Q: What surface does this nanobody cover on its target, a RelE family toxin from Abiotrophia?

Target: MTYSYEFTQKAEEDLEVILDYLTKELKNQQAAKKFLDALHECLKNLLVFPESGERVRNPYLPALGIRRKIIGHYIIYYAPYPKERKLRIIRLGHGLQDQAHLFMDLKSH

Starting binder: QVQLVESGGGMVQPGGSLRLSCAASGFIVSFYNMAWVRRAPGKGPEWVSTIIFNGDKTYYADSVKGRFTISRDNAKNTLYLQMNSLKPEDTALYYCARLRFSDDVRSVDSVDYWGQGTQVTVSS

A model of the two together, with the target as the first chain:
Amino acid sequence: MTYSYEFTQKAEEDLEVILDYLTKELKNQQAAKKFLDALHECLKNLLVFPESGERVRNPYLPALGIRRKIIGHYIIYYAPYPKERKLRIIRLGHGLQDQAHLFMDLKSH
Amino acid sequence: QVQLVESGGGMVQPGGSLRLSCAASGFIVSFYNMAWVRRAPGKGPEWVSTIIFNGDKTYYADSVKGRFTISRDNAKNTLYLQMNSLKPEDTALYYCARLRFSDDVRSVDSVDYWGQGTQVTVSS
Repeated sequence: MTYSYEFTQKAEEDLEVILDYLTKELKNQQAAKKFLDALHECLKNLLVFPESGERVRNPYLPALGIRRKIIGHYIIYYAPYPKERKLRIIRLGHGLQDQAHLFMDLKSH
Repeated sequence: QVQLVESGGGMVQPGGSLRLSCAASGFIVSFYNMAWVRRAPGKGPEWVSTIIFNGDKTYYADSVKGRFTISRDNAKNTLYLQMNSLKPEDTALYYCARLRFSDDVRSVDSVDYWGQGTQVTVSS
């Protein structure tokens, strides 16, 4: 029995920012395609092994069970919801970003 | 800003063919799951076909399998629907749609942007 996934609005915005950067600022459509292929493969693996990502430990995070996976220079942050058999993709960020900043808006919504 | 503009509709006799086009702007078509949705007279929207963003997988509603082919041209940023062996029940307004990132790719529930549609009428 496999999970399904969905992106939050913030995660969709993060993804578009990454794609715009790669295609418009770096003018590297091939890098954008490689990133999307890697993201797709990562999501496929997470649907089979939803708890395989590293747990995120940050005092600013609620008890959402947020986990992360590295995709090249980027990190995908997600939460598995076993009762619904869903993965919720929370944010996408660069590997050196402050995680507390990425998650502040989650508590207000 | 995201825009989707459909064209290629018209009147055709049963058994005929049409090719619908959808010109996309404001985003790169090959980065998104894209779909065709139709609305027949007096009915709600019906999902028709989806192409997955990397182009490896296509899906079709049972009512159109074997007759319709979804495709895209990445250089033109354009989505297509080749419709063969048309039947009167295919008469509808056909919409190009972009889907949210989700594995629910075979329904209208994942649509985040719609075009204005192009009319297909199949009658003798």

A: It covers a helical face, where leucines lie among polar and acidic residues, and an adjoining strand near the target's N-terminus. Every structure and outcome here is computed, and nothing rests on measurement. Numbering runs sequentially along each chain, without an antibody scheme.

Q: Would Phe101Pro, in CDR3, likely compromise the binder's hold?

A: Yes, the predicted hold is far weaker. Phe101 rests against target Phe7 and Leu15, whereas the proline candidate cannot be placed reliably. Proline removes the aromatic ring and backbone NH and restricts the loop, any of which might matter.

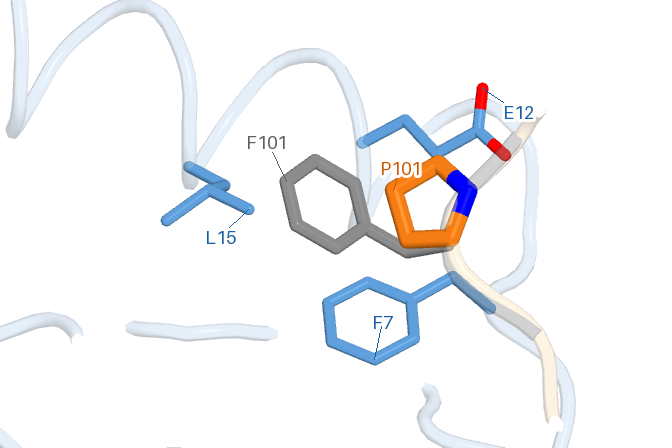
Phe101Pro, overlaid on the earlier pose near target Phe7, Glu12 and Leu15, with the old side chain gray, the new one orange and target residues blue. The close-ups each come from a single predicted structure, whose polar contacts are dashed; the text goes by what most predictions agree on, which may be fewer bonds.

Q: How do Phe31Tyr in CDR1 and Arg98Lys and Phe101Tyr in CDR3 together compare with the starting design?

A: They probably match it, so it remains the incumbent. Tyr31 keeps target Leu19 and hydrogen-bonds to Asp20 and Thr23, but leaves Ala32 and Leu36. Lys98 loses the salt bridge to target Glu16, while Tyr101 keeps the ring's packing and makes backbone bonds with target Phe7 and Glu12. Gains and losses may cancel.

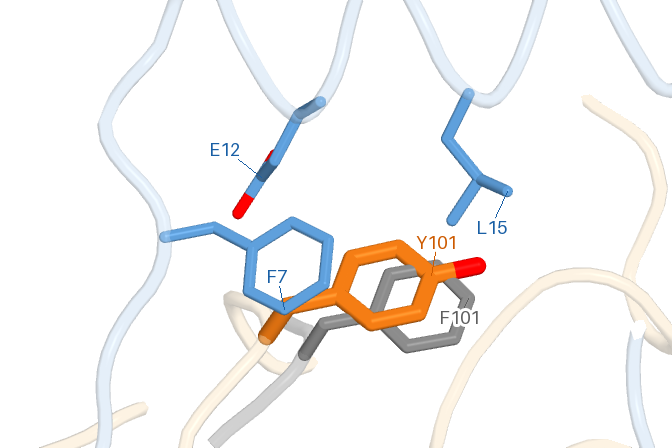
Phe101Tyr beside target Phe7, Glu12 and Leu15.

Q: Is predicted binding stronger or weaker with Asp103Thr in CDR3?

A: Stronger, and this candidate becomes the incumbent. Both residues lie against target Ser4 and Tyr5, but threonine also reaches Leu47 and hydrogen-bonds to Tyr5's backbone, including through its own backbone. An uncharged, beta-branched residue plausibly suits this strand-like pairing. Elsewhere, binder Asn54 bonds to target Asp37, binder Phe101 reaches target Leu36, and binder Tyr32 trades target Glu16 for Leu19.

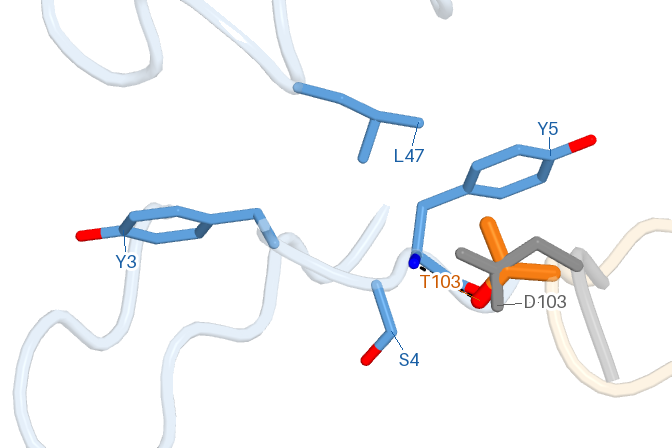
Asp103Thr with target Tyr3, Ser4, Tyr5 and Leu47.

Q: Which way does the modelled affinity move with Phe53Met in CDR2?

A: It stays about level, and the incumbent keeps Phe53. The ring sits against target Leu36 and His40, which methionine only grazes, and binder Tyr32 slips off target Leu19. That packing seems to be dispensable.

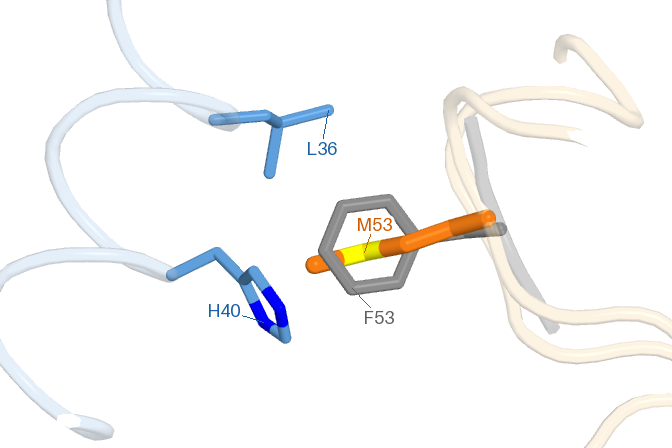
Phe53Met next to target Leu36 and His40.

Q: Does Phe101Trp make a weaker or stronger predicted partner?

A: Stronger, it appears from the model, and the swap is kept. Tryptophan retains the packing against target Phe7, Leu15 and Leu36 and extends to Leu39 and Leu43, though the backbone bond with Phe7 goes. Better hydrophobic fit may explain the gain in this setting.

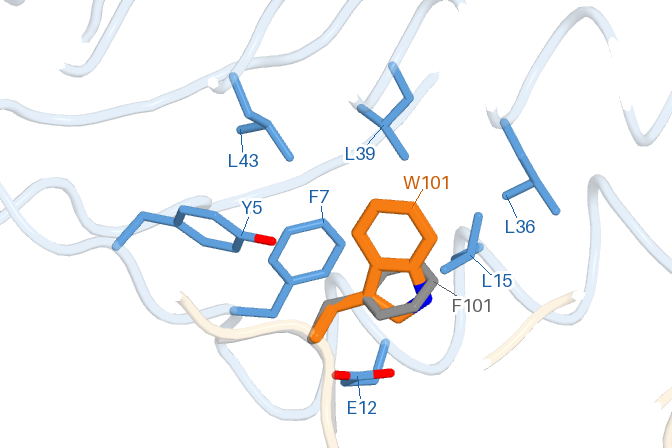
Phe101Trp among target residues including Phe7, Leu15, Leu36, Leu39 and Leu43.

Q: Is Ser102Thr, next along CDR3, expected to give a stronger binder?

A: No, it is predicted to bind about as well, so the incumbent stands. Either residue hydrogen-bonds to the backbone of target Tyr5, and the extra methyl adds no evident contact.

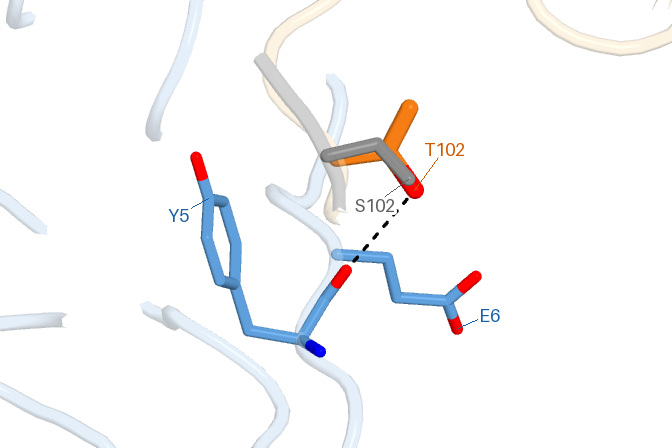
Ser102Thr alongside target Tyr5 and Glu6.

Q: Would Arg100Gln, also in CDR3, likely loosen the hold?

A: Yes, the predicted loss is large, and Arg100 stays. Both residues merely brush target Glu12, so direct contacts explain little. Binder Ser102 does lose its bond to target Tyr5, and removing a positive charge near acidic target residues may also hurt.

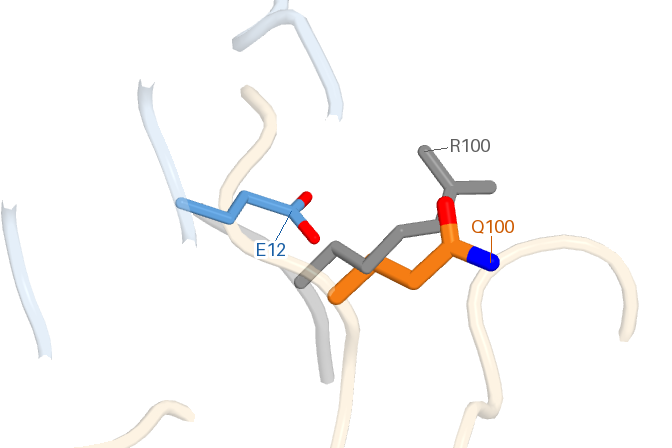
Arg100Gln near target Glu12.

Q: How does Thr103Arg fare against the incumbent?

A: It probably underperforms by a wide margin and is dropped. Threonine's packing with target Ser4, Tyr5 and Leu47 and its bonds to Tyr5 vanish, and arginine finds no lasting partner. Binder Trp101 also loses target Leu43. A long, charged side chain seems a poor fit beside this strand.

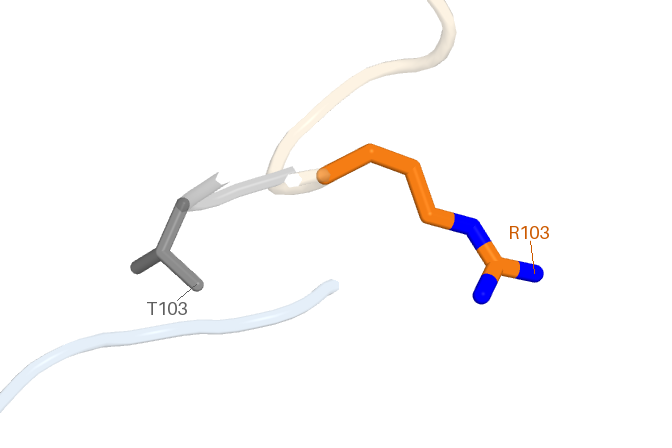
Thr103Arg, with the old binder overlaid on the new pose and no target residue near enough to draw.

Q: Which word fits predicted binding with Phe31Val, stronger or weaker?

A: Weaker, by a lot, so Phe31 stays. Its ring spans target Leu19, Thr23, Ala32 and Leu36, while valine reaches only Leu19 and is presumably too short to bridge the patch. Binder Ser102 also exchanges its bond to target Tyr5 for contact with Glu6.

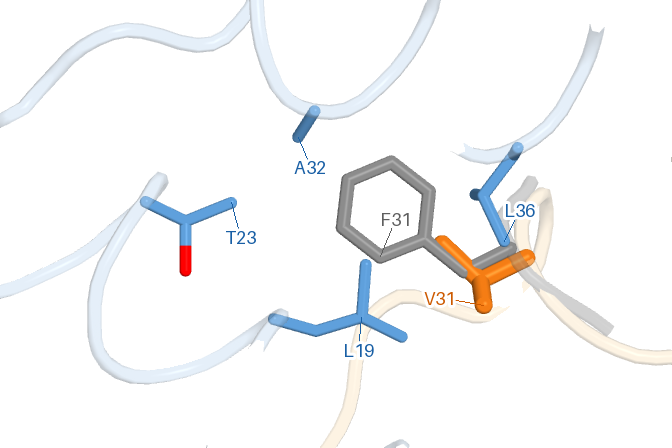
Phe31Val with target Leu19, Thr23, Ala32 and Leu36.

Q: Where does Lys57Glu, in CDR2, take the computed affinity?

A: Upward, making a new incumbent. Neither residue has a lasting target contact, so the cause is unclear. Binder Arg100 gains a salt bridge with target Glu12 as binder Trp101 loses its backbone bond to that residue, which suggests an indirect effect.

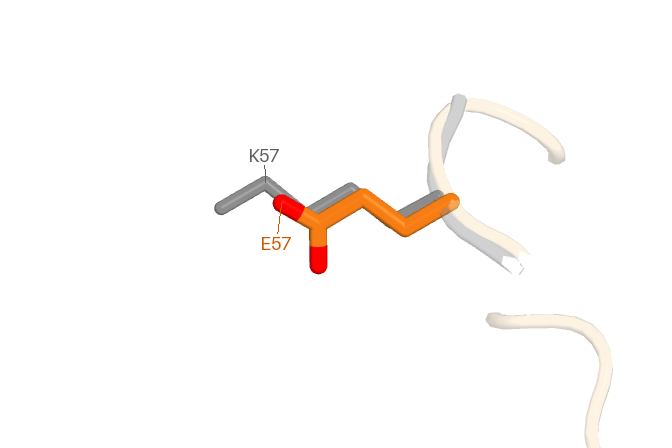
Lys57Glu, with no target residue close enough to show.

Q: Is the Phe31Leu candidate a weaker or stronger partner in the model?

A: Weaker, it appears, and the incumbent holds. Leucine keeps target Ala32 and Leu36 and adds Lys33, but gives up Leu19 and Thr23, although binder Ile28 picks up the latter. Like valine, it seems to cover only part of what the ring covers.

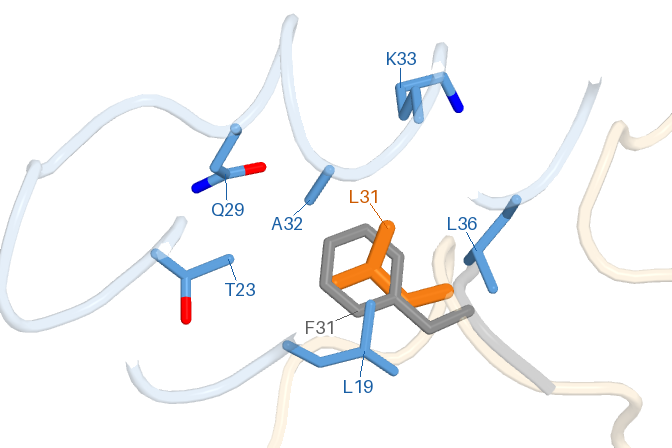
Phe31Leu amid target Leu19, Thr23, Gln29, Ala32, Lys33 and Leu36.

Q: Do Phe53Tyr, Ser102Thr and the CDR3 swap Asp112Ala together give a stronger predicted binder?

A: Yes, stronger by prediction, and all three carry forward. Tyr53 still lies against target Leu36 and His40 and adds hydrogen bonds to Asp37 and the backbone of Leu36. Thr102 keeps serine's bond to target Tyr5, and binder position 112 has no stable contact before or after. Binder Trp101 gains target Tyr5 and regains its bond to Glu12, which binder Arg100 releases. Tyrosine's hydroxyl is a tempting explanation, but no candidate isolates it.

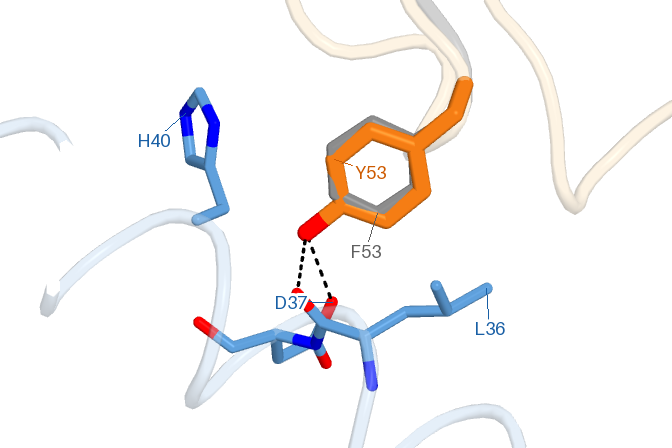
Phe53Tyr beside target Leu36, Asp37 and His40.

Q: Is Thr58Ile, in CDR2, likely to compromise the hold?

A: Unlikely; the predicted hold is about the same, and the swap is left out. Neither side chain engages the target consistently.

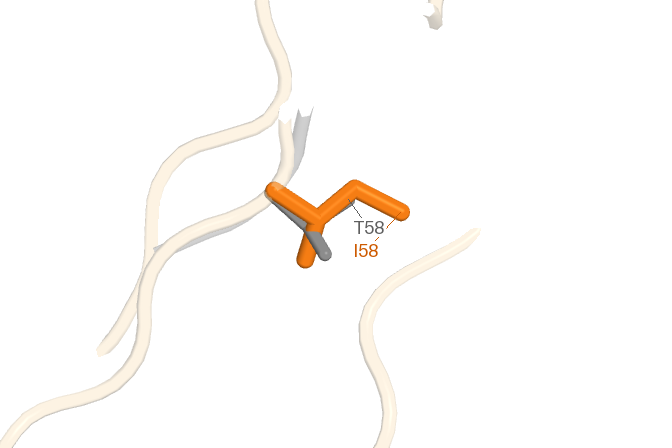
Thr58Ile, with no target residue within drawing range.

Q: How does a candidate combining Tyr32His in CDR1, Tyr53His and Thr102Asn compare with the incumbent?

A: It probably underperforms, so none is kept. His32, like tyrosine, only skims target Glu16 and Leu19. His53 retains target His40 but loses Leu36 and Asp37. Asn102 loses the bond to target Tyr5, just grazing it and Glu6, while binder Trp101 adds packing with target Glu12. The lost hydrogen bonds may matter, but the blame cannot be divided.

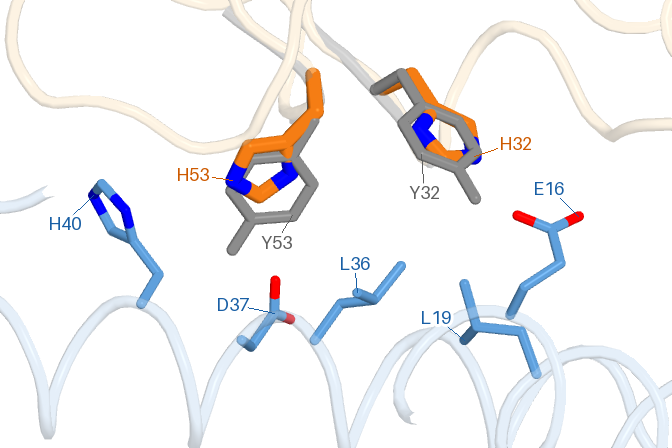
Tyr53His and Tyr32His with target Glu16, Leu19, Leu36, Asp37 and His40.

Q: Stronger or weaker: what is predicted for Ile28Arg in CDR1?

A: Neither; it is about equal, and Ile28 remains. Isoleucine leans on target Gln29 and arginine hardly reaches it, so this contact probably contributes little.

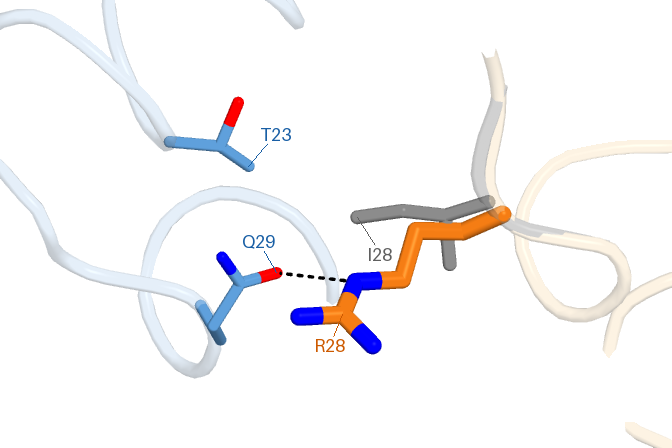
Ile28Arg near target Thr23 and Gln29.

Q: In which direction does Trp101Ile move the expected affinity?

A: Nowhere much, so the incumbent keeps Trp101. Isoleucine sits against target Phe7 and Glu12 and preserves the backbone bonds to both, but loses Tyr5, Leu15, Leu36, Leu39, His40 and Leu43. Binder Ile28 loses target Gln29, and binder Tyr53 its bond to target Leu36. New contacts with target Glu6, a salt bridge from binder Arg100 and packing from binder Thr102, may compensate. Bulk alone evidently does not explain this position.

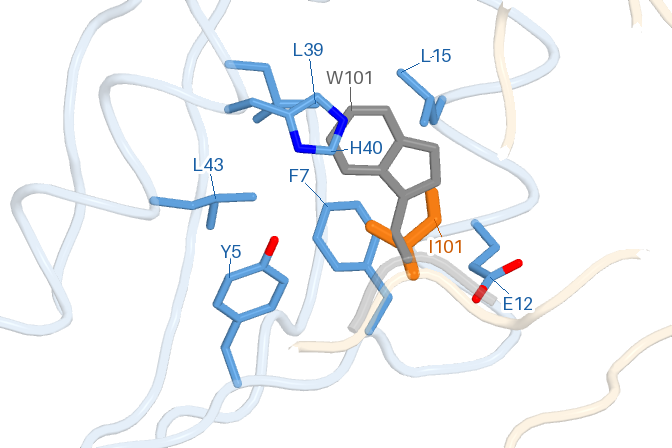
Trp101Ile among target Tyr5, Phe7, Glu12, Leu15, Leu39, His40 and Leu43.

Q: Which design comes out best overall?

A: The one carrying Phe53Tyr, Lys57Glu, Phe101Trp, Ser102Thr, Asp103Thr and Asp112Ala. It is predicted to bind far better than the start, with a confidently modelled interface.

Its sequence: QVQLVESGGGMVQPGGSLRLSCAASGFIVSFYNMAWVRRAPGKGPEWVSTIIYNGDETYYADSVKGRFTISRDNAKNTLYLQMNSLKPEDTALYYCARLRWTTDVRSVDSVAYWGQGTQVTVSS

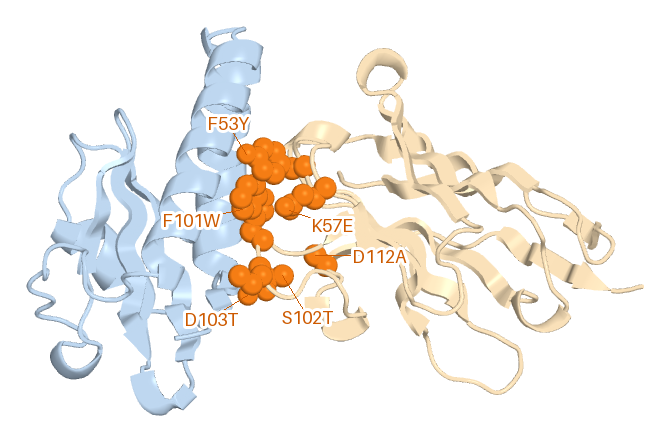
The final complex, with the target pale blue, the binder pale orange and side chains that differ from the start as orange spheres.

Q: What does this target want from a binder?

A: The predictions favor a CDR3 that hydrogen-bonds along the target's strand at Tyr5 and Phe7. On the binder, that means threonine at 103, serine or threonine at 102, and a hydrophobic residue with a free backbone NH at 101, where tryptophan beats phenylalanine and isoleucine matches tryptophan in a later background.

Against the helices, they favor binder Phe31 spanning target Leu19 to Leu36. Binder position 53 is more tolerant, with tyrosine part of a winning combination. Binder Arg98 pairs with target Glu16, though its worth is never tested alone, and binder Arg100 and Glu57 are favored for reasons the contacts leave unclear.

They disfavor proline at binder position 101, arginine or aspartate at 103, glutamine at 100, and smaller aliphatic side chains at 31.